# Fitting a nanobody to a loop on a thyroglobulin type-1 domain

How do you grip a loop that offers so little to bury? At this site on a thyroglobulin type-1 domain-containing protein from Pseudomonadota, glutamine and asparagine lead into glycine, tyrosine, alanine and proline, with helices nearby. A binder has to accommodate exposed backbone and polar groups as well as scattered hydrophobic patches.

Our binder is a 126-residue nanobody, numbered sequentially along its chain, as is the target. Every structure and binding effect described here comes from computation, not experiment.

Target sequence: MKNLVLGMLLMPCLLWASDPQLSEQFITESIIQESIANYPRKCPCPYNLASNGAKCGRRSAYTRQNGYAPLCYSKDVTPAMIQGWKKRHLTNKPIQ

Starting nanobody: EVQLVESGGGLVQPGGSLRLSCAASGRTSSLYAEAWFRQAPGQEREFVAGIIIPTDRILYADSVRGRFTNSRDNSKNTLYLQMNSLRAEDTAVYYCAAAEAPGGYFVGNPNVYDYWGQGTLVTVSS

Predicted structure:
């Protein structure tokens, strides 16, 4: 009864994730978490939790834009940031 | 290798307006952030407004939000600050600053900026 064709189309996409630790998606998420961890207070991003357990929402540094510009979403991460992350984490690994 | 030149400062009455310009030249294609800072006599340099160039995120100090408009013409590599409803406490030397490396989360920190202009004086006085 369920259409088997939809399941067949999804299988080939999974074969392209050969190394999730080195994917740009993984790198992007790592960069965002570094930005969050480096923020000195509790509310860098809208989805973070305040001291009272509520979501930060529009009170976050991300939304207020008053001199802090933390990275919260994939759209905030530039290709230059990805290249910089790779230099910091991969160039000290021997390739020679 | 990036040069910044401010212009547009002057004397204006309270409630008046000025428009500052910061023309960037040299190797500008790698710039990540630009900002306006200001410094009154005897005070530390204070963040006014900024922009994250690749994403067009615009930031303001709370003291100027709603009165100042920060914008960038990317084709001219020129940053503008439209200052409206000027007050005596806006009197300062205004500096343009630029950074090449992706900054941290605090673009209001003057220490993340690699290049600075000479400054342009804004005086708000009756």
């Amino acid at each position: 009864m369920k259409n088997l064709v939809l399941g067949m189309l999804l299988m080939p996409c999974l074969l392209w994730a050969s190394d999730p630790q080195l994917s740009e998606q993984f790198i992007t998420e790592s960069i965002i978490q570094e930005s969050i961890a480096n923020y000195p207070r509790k509310c860098p991003c809208p989805y973070n939790l305040a001291s009272n357990g509520a979501k930060c929402g529009r009170r976050s540094a991300y939304t207020r834009q008053n001199g802090y510009a933390p990275l919260c979403y994939s759209k905030d991460v530039t290709p230059a940031m990805i290249q910089g992350w790779k230099k910091r984490h991969l160039t000290n690994k021997p390739i020679q | 290798e990036v040069q910044l030149v401010e212009s547009g400062g002057g004397l204006v009455q309270p409630g008046g307006s000025l428009r500052l310009s910061c023309a960037a030249s040299g190797r500008t294609s790698s710039l990540y952030a630009e900002a306006w800072f200001r410094q009154a006599p005897g005070q530390e340099r204070e963040f006014v407004a900024g922009i994250i160039i690749p994403t067009d995120r615009i930031l303001y100090a709370d003291s100027v939000r709603g009165r100042f408009t920060n914008s960038r013409d990317n084709s001219k590599n020129t940053l503008y600050l439209q200052m409206n409803s000027l007050r005596a406490e806006d009197t300062a030397v205004y500096y343009c600053a630029a950074a090449e490396a992706p900054g941290g989360y605090f673009v209001g920190n003057p220490n993340v900026y690699d290049y600075w202009g000479q400054g342009t004086l804004v005086t708000v006085s009756s």

Each variant is compared with the baseline, the best design up to that point. Substitutions are always in the nanobody.

## Ile58→Thr

Q: What happens when Ile58 in CDR2 becomes a smaller, polar threonine?

A: The result is a predicted loss. Ile58 only grazes the target's Gln65, yet with threonine the complex cannot be modelled reliably. So faint a contact does not explain the outcome.

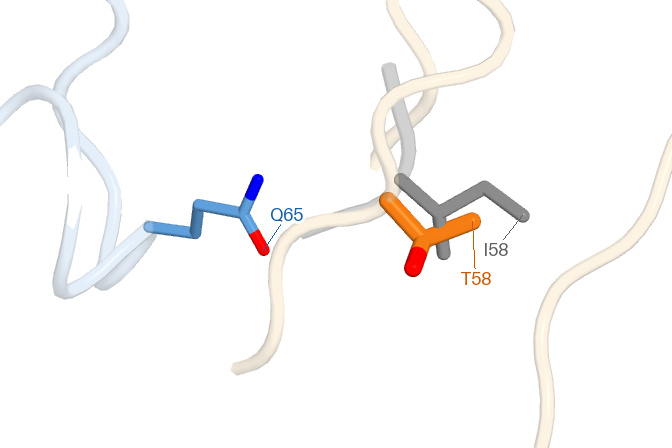
Ile58→Thr beside target Gln65, with the old side chain in gray, the new one in orange and target residues in blue. Throughout, dashed lines are the polar contacts of just the one model drawn; the text follows the consensus of the predictions, so the two can differ.

## Tyr105→Arg + Phe106→Trp

Q: How does CDR3 fare with arginine at 105 and tryptophan at 106?

A: This pair brings a predicted loss. In the baseline, Tyr105 rests on the target's Pro70 and shares a backbone hydrogen bond with its Ala69, while Phe106 covers target Gly67 and Tyr68. The variant's placement is uncertain, and the added charge cannot be separated from the added bulk.

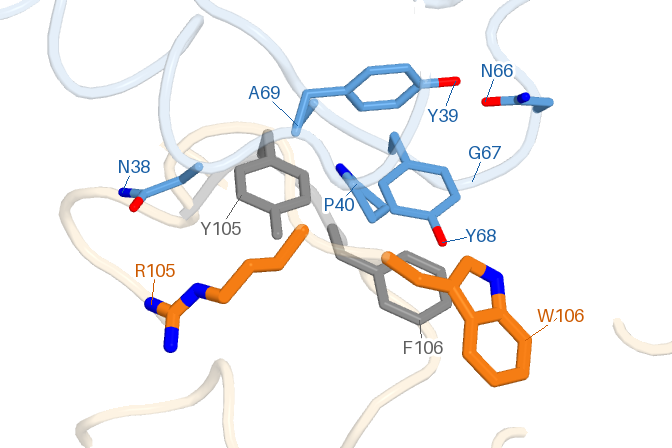
Tyr105→Arg + Phe106→Trp near target Gly67, Tyr68 and Ala69.

## Arg57→Tyr

Q: What does tyrosine do in place of Arg57 in CDR2?

A: It gives a predicted loss. Arg57 lies against the target's Tyr62 and Ala69 and hydrogen-bonds to the backbone of target Tyr62 and Pro70. A rigid ring with one hydroxyl probably cannot reproduce that arrangement, and no dependable binding mode emerges.

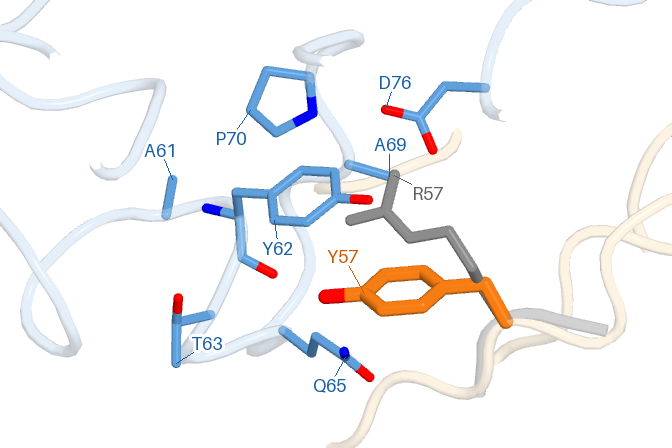
Arg57→Tyr, overlaid on the earlier design's pose, with target Tyr62, Ala69 and Pro70.

## Tyr105→Gln + Gly108→Thr

Q: What follows from putting glutamine at 105 and threonine at 108 in CDR3?

A: A predicted loss follows, with the docking left in doubt. The ring that meets target Pro70 is gone, and a branched side chain arrives where Gly108 makes a backbone hydrogen bond with target Gly67. Either substitution could be responsible.

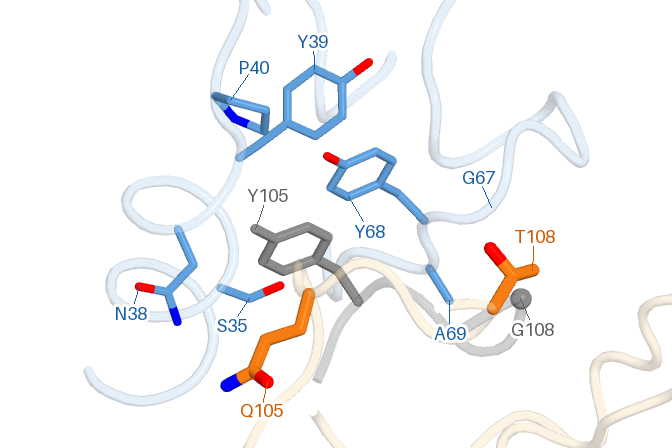
Tyr105→Gln + Gly108→Thr near target Gly67, Tyr68 and Ala69.

## Arg57→Lys

Q: How does lysine compare with arginine at position 57?

A: Lysine registers a predicted loss and leaves the orientation unresolved. It keeps the positive charge, so charge alone seems insufficient. Together with the tyrosine variant, this suggests that the target backbone at Tyr62 and Pro70 suits arginine's broad, flat array of hydrogen-bond donors.

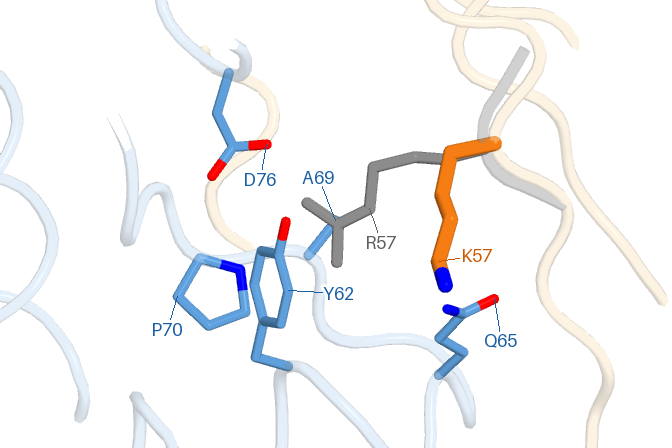
Arg57→Lys, overlaid on the earlier design's pose, with target Tyr62, Ala69 and Pro70.

## Ile58→Leu + Phe106→His

Q: What is the effect of leucine at 58 alongside histidine at 106?

A: Predicted binding is essentially unchanged. Leu58 brushes target Gln65 just as isoleucine does. His106 keeps the contact with target Tyr68 but not Gly67, and the binder's Tyr105 slips off target Pro70. The pair is tolerated, but the starting design remains the baseline.

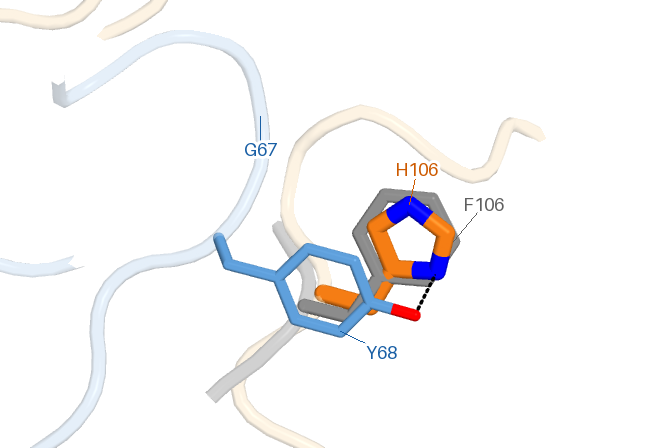
Phe106→His with target Gly67 and Tyr68.

## Tyr32→Gly

Q: What happens when Tyr32 in CDR1 becomes glycine?

A: The outcome is a predicted loss. Tyr32 leans on Met81 in a target helix, and aromatic rings pair well with methionine's polarizable side chain. Glycine offers no such surface, which may be why the binder has no clear placement.

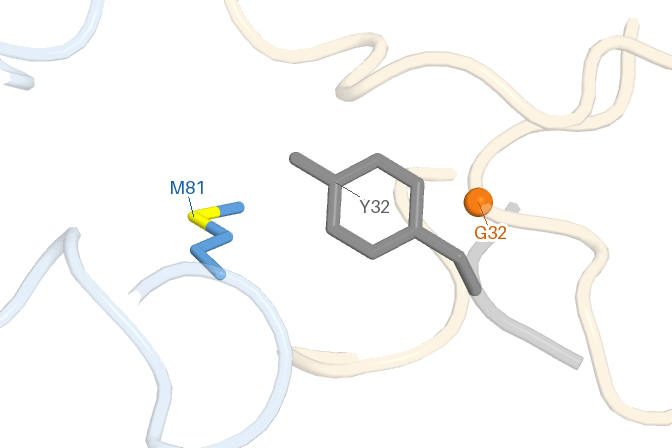
Tyr32→Gly with target Met81.

## Tyr105→Gln + Phe106→Met

Q: How do glutamine at 105 and methionine at 106 work together?

A: They produce a predicted loss. Flexible chains replace both rings that meet the target from Gly67 to Pro70, and the modelled complex becomes unreliable. Tyr105 has been replaced in several unfavorable pairs, though none of them isolates its role.

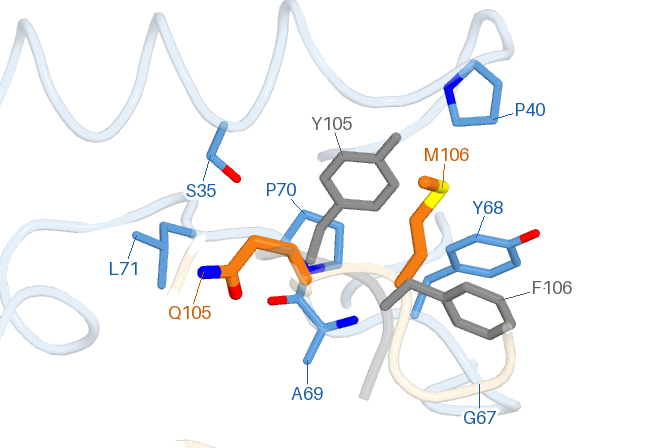
Tyr105→Gln + Phe106→Met along target Gly67, Tyr68, Ala69 and Pro70.

## Phe106→Val

Q: What does valine alone do at position 106?

A: Valine yields a predicted loss, without a trustworthy pose. Phenylalanine and histidine both reach target Tyr68, whereas valine is short and branches next to the backbone. Reach or shape may matter more here than hydrophobicity.

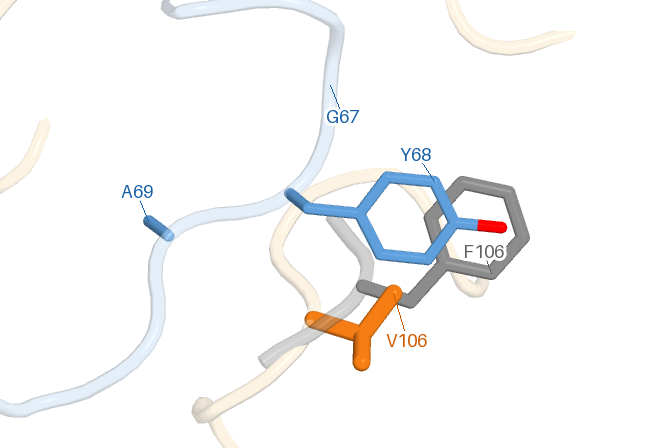
Phe106→Val with target Gly67, Tyr68 and Ala69.

## Gly108→Asn

Q: What happens when Gly108 in CDR3 becomes asparagine?

A: This is a predicted gain. Asn108 preserves the backbone hydrogen bond with target Gly67 and also nestles against that residue, while the binder's Leu59 picks up a contact with target Tyr68. Glycine leaves the target backbone exposed, and a flat polar group plausibly covers it well. This variant becomes the baseline.

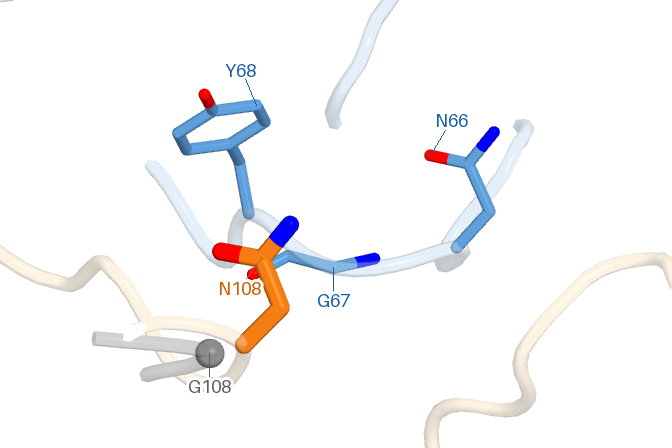
Gly108→Asn with target Asn66, Gly67 and Tyr68.

## Ile58→Thr + Val107→Ile

Q: How does the baseline respond to threonine at 58 plus isoleucine at 107?

A: It takes a large predicted loss, and its position on the target becomes uncertain. Ile58 skims target Gln65, while Val107 in CDR3 pairs backbone to backbone with target Gly67. A larger neighbor might disturb that pairing, but Ile58→Thr was already unfavorable alone, so isoleucine's share is unknown.

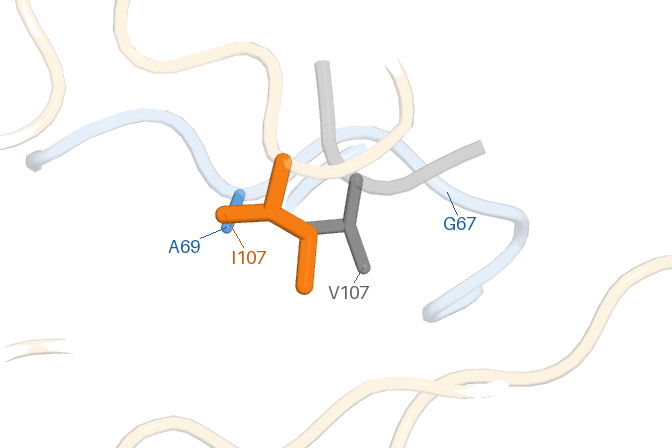
Val107→Ile with target Gly67 and Ala69.

## Ile52→Val + Phe106→Gln

Q: What comes of valine at 52 in CDR2 with glutamine at 106?

A: Together they deliver a predicted gain. Ile52 sits against target Ala69, which the shorter valine only just reaches. Phe106, which in this baseline meets target Pro40 and Tyr68, gives way to a glutamine that keeps only Tyr68.

These thinner contacts do not explain the gain, and neither substitution can claim it alone. They do suggest that position 106 can reach Tyr68 without a ring. Both join Asn108 in the new baseline.

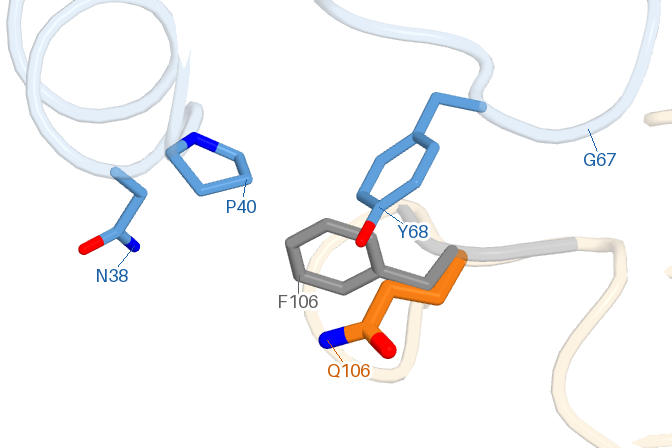
Phe106→Gln with target Asn38, Pro40, Gly67 and Tyr68.

## Gly103→Asn

Q: What does asparagine do in place of Gly103 in CDR3?

A: It causes a large predicted loss. Gly103 has no persistent contact with the target, yet the variant cannot be placed with confidence. Glycine permits backbone angles that other residues find costly, so it may help CDR3 take its binding shape.

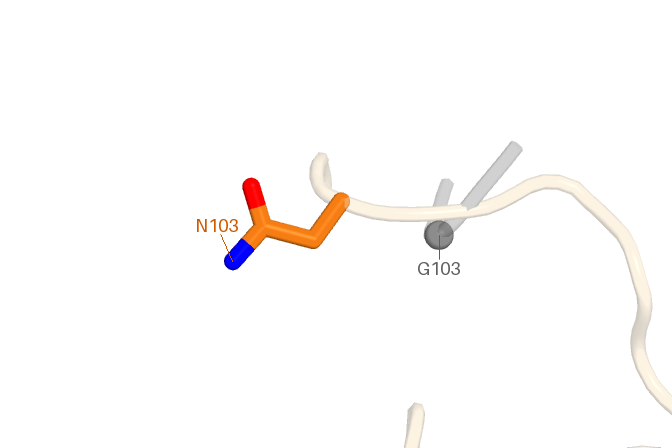
Gly103→Asn, overlaid on the earlier design's pose, with no target residue close enough to draw.

## Gly103→Asn + Tyr105→Ile

Q: And what if asparagine at 103 is combined with isoleucine at 105?

A: Again there is a large predicted loss, with no convincing binding mode. In this baseline Tyr105 touches target Ser35 and Leu71 and keeps its backbone bond to Ala69. Asn103 alone does comparable damage, so the pair says little about isoleucine.

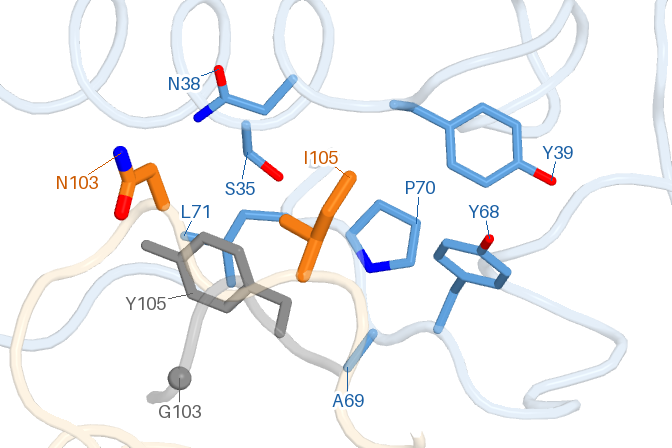
Gly103→Asn + Tyr105→Ile near target Ser35, Ala69, Pro70 and Leu71.

## Tyr32→Trp

Q: How does tryptophan fare at position 32?

A: The predicted loss is large. Tyrosine's contact with target Met81 gives way to an ill-defined complex. Since glycine is also unfavorable, this spot probably needs a side chain of about tyrosine's size and shape.

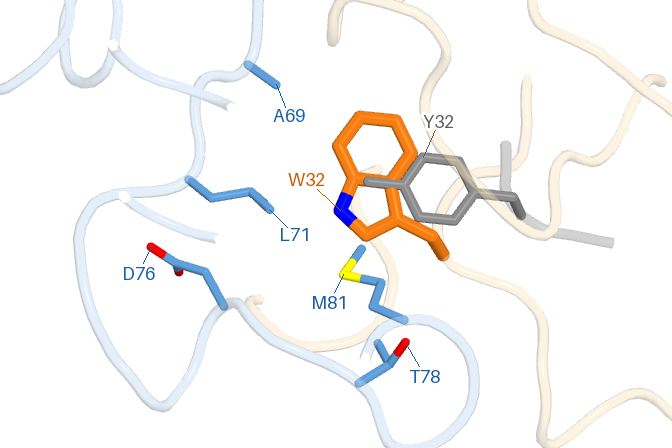
Tyr32→Trp with target Leu71, Asp76, Thr78 and Met81.

## Asn108→His

Q: What changes when Asn108 becomes histidine?

A: Histidine earns a predicted gain. It retains the backbone pairing and close contact with target Gly67, adds a side-chain hydrogen bond to that residue's backbone, and extends to target Tyr68. The binder's Leu59 gives up its own contact with Tyr68.

An imidazole ring can both hydrogen-bond and present a flat face, which likely suits exposed backbone beside a tyrosine. His108 enters the baseline.

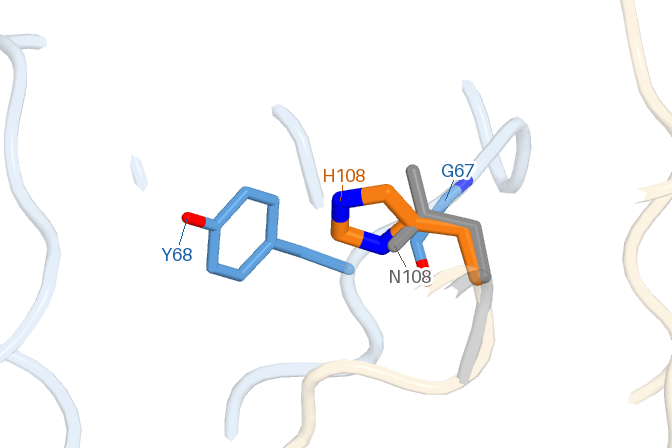
Asn108→His with target Gly67 and Tyr68.

## Ser29→Phe

Q: What is the effect of phenylalanine in place of Ser29 in CDR1?

A: We see a large predicted loss. Neither residue makes lasting contact with the target, so the interface offers no explanation. A bulky hydrophobic group might reshape CDR1, but that is conjecture.

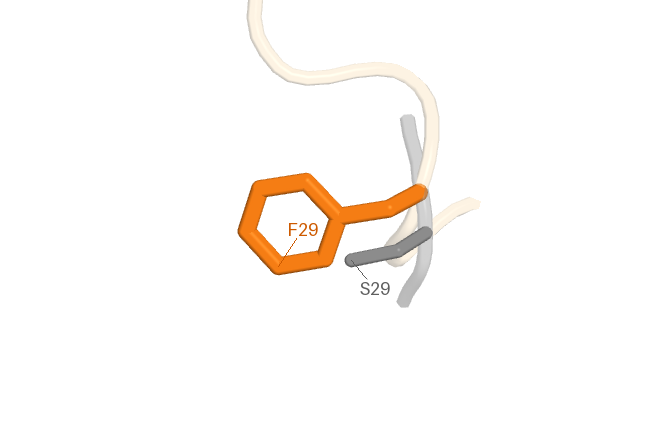
Ser29→Phe, with no target residue close enough to draw.

## Tyr105→Ile

Q: What does isoleucine at 105 do on its own?

A: It leads to a large predicted loss. Tyr105 here spans target Ser35, Pro70 and Leu71. Isoleucine keeps Pro70 and the backbone bond to Ala69, but trades Ser35 and Leu71 for contacts with target Tyr39, Tyr68 and Ala69. Elsewhere, the binder's Leu59 regains target Tyr68, and its Asp62 loses its packing against target Asn66.

The new contacts evidently do not compensate. Tyrosine's long, flat side chain may be what bridges the target's helix and loop.

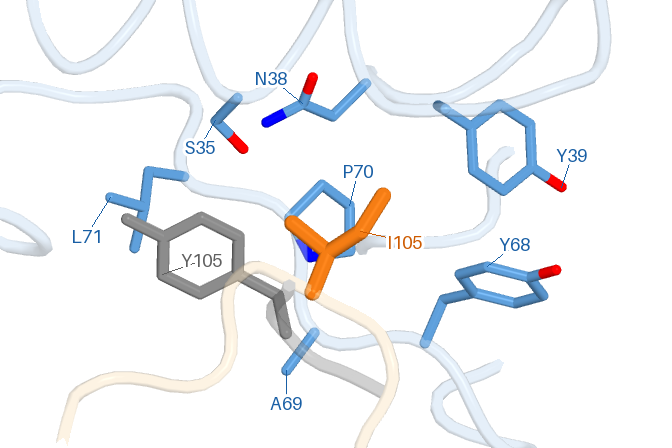
Tyr105→Ile with target Ser35, Tyr39, Tyr68, Ala69, Pro70 and Leu71.

## The resulting design

The best design carries Ile52→Val + Phe106→Gln + Gly108→His. It shows a large predicted gain over the start, and its interface is modelled with confidence.

Final nanobody: EVQLVESGGGLVQPGGSLRLSCAASGRTSSLYAEAWFRQAPGQEREFVAGIVIPTDRILYADSVRGRFTNSRDNSKNTLYLQMNSLRAEDTAVYYCAAAEAPGGYQVHNPNVYDYWGQGTLVTVSS

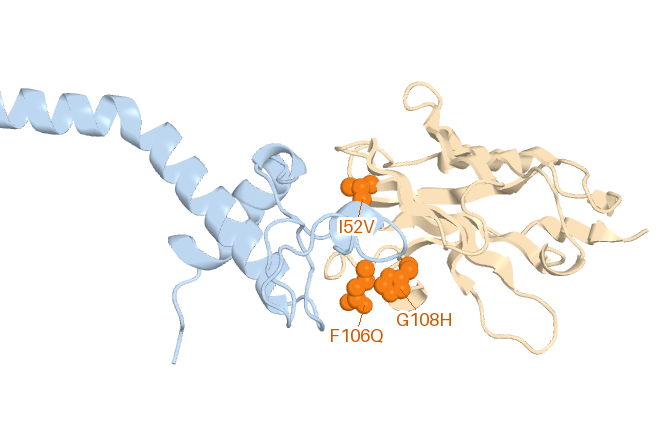
The final complex, with the target in pale blue, the binder in pale orange and the side chains that differ from the start as orange spheres.

## What this target wants from a binder

The predictions favor a binder that engages the backbone of the target loop. Nanobody residues 105, 107 and 108 pair with target Ala69 and Gly67, while framework Tyr60 and Arg65 hydrogen-bond to the backbone around target Gln65. The binder's Asp62 bonds to target Asn66, its Leu59 lies along the loop, and its Pro54 meets target Thr78.

The favored side chains are arginine at 57 for target Tyr62 and the Pro70 backbone, tyrosine at 32 for Met81, and tyrosine at 105 for Ser35, Pro70 and Leu71. Position 108 does best with a flat, hydrogen-bonding group against Gly67, histidine ahead of asparagine. Position 106 seems to need enough reach for Tyr68, with glutamine favored in combination with Val52.

The predictions argue against lysine or tyrosine at 57, glycine or tryptophan at 32, isoleucine at 105 and valine at 106. They also favor keeping Ser29, Gly103 and a hydrophobic residue at 58, where substitutions can be costly despite little or no contact with the target.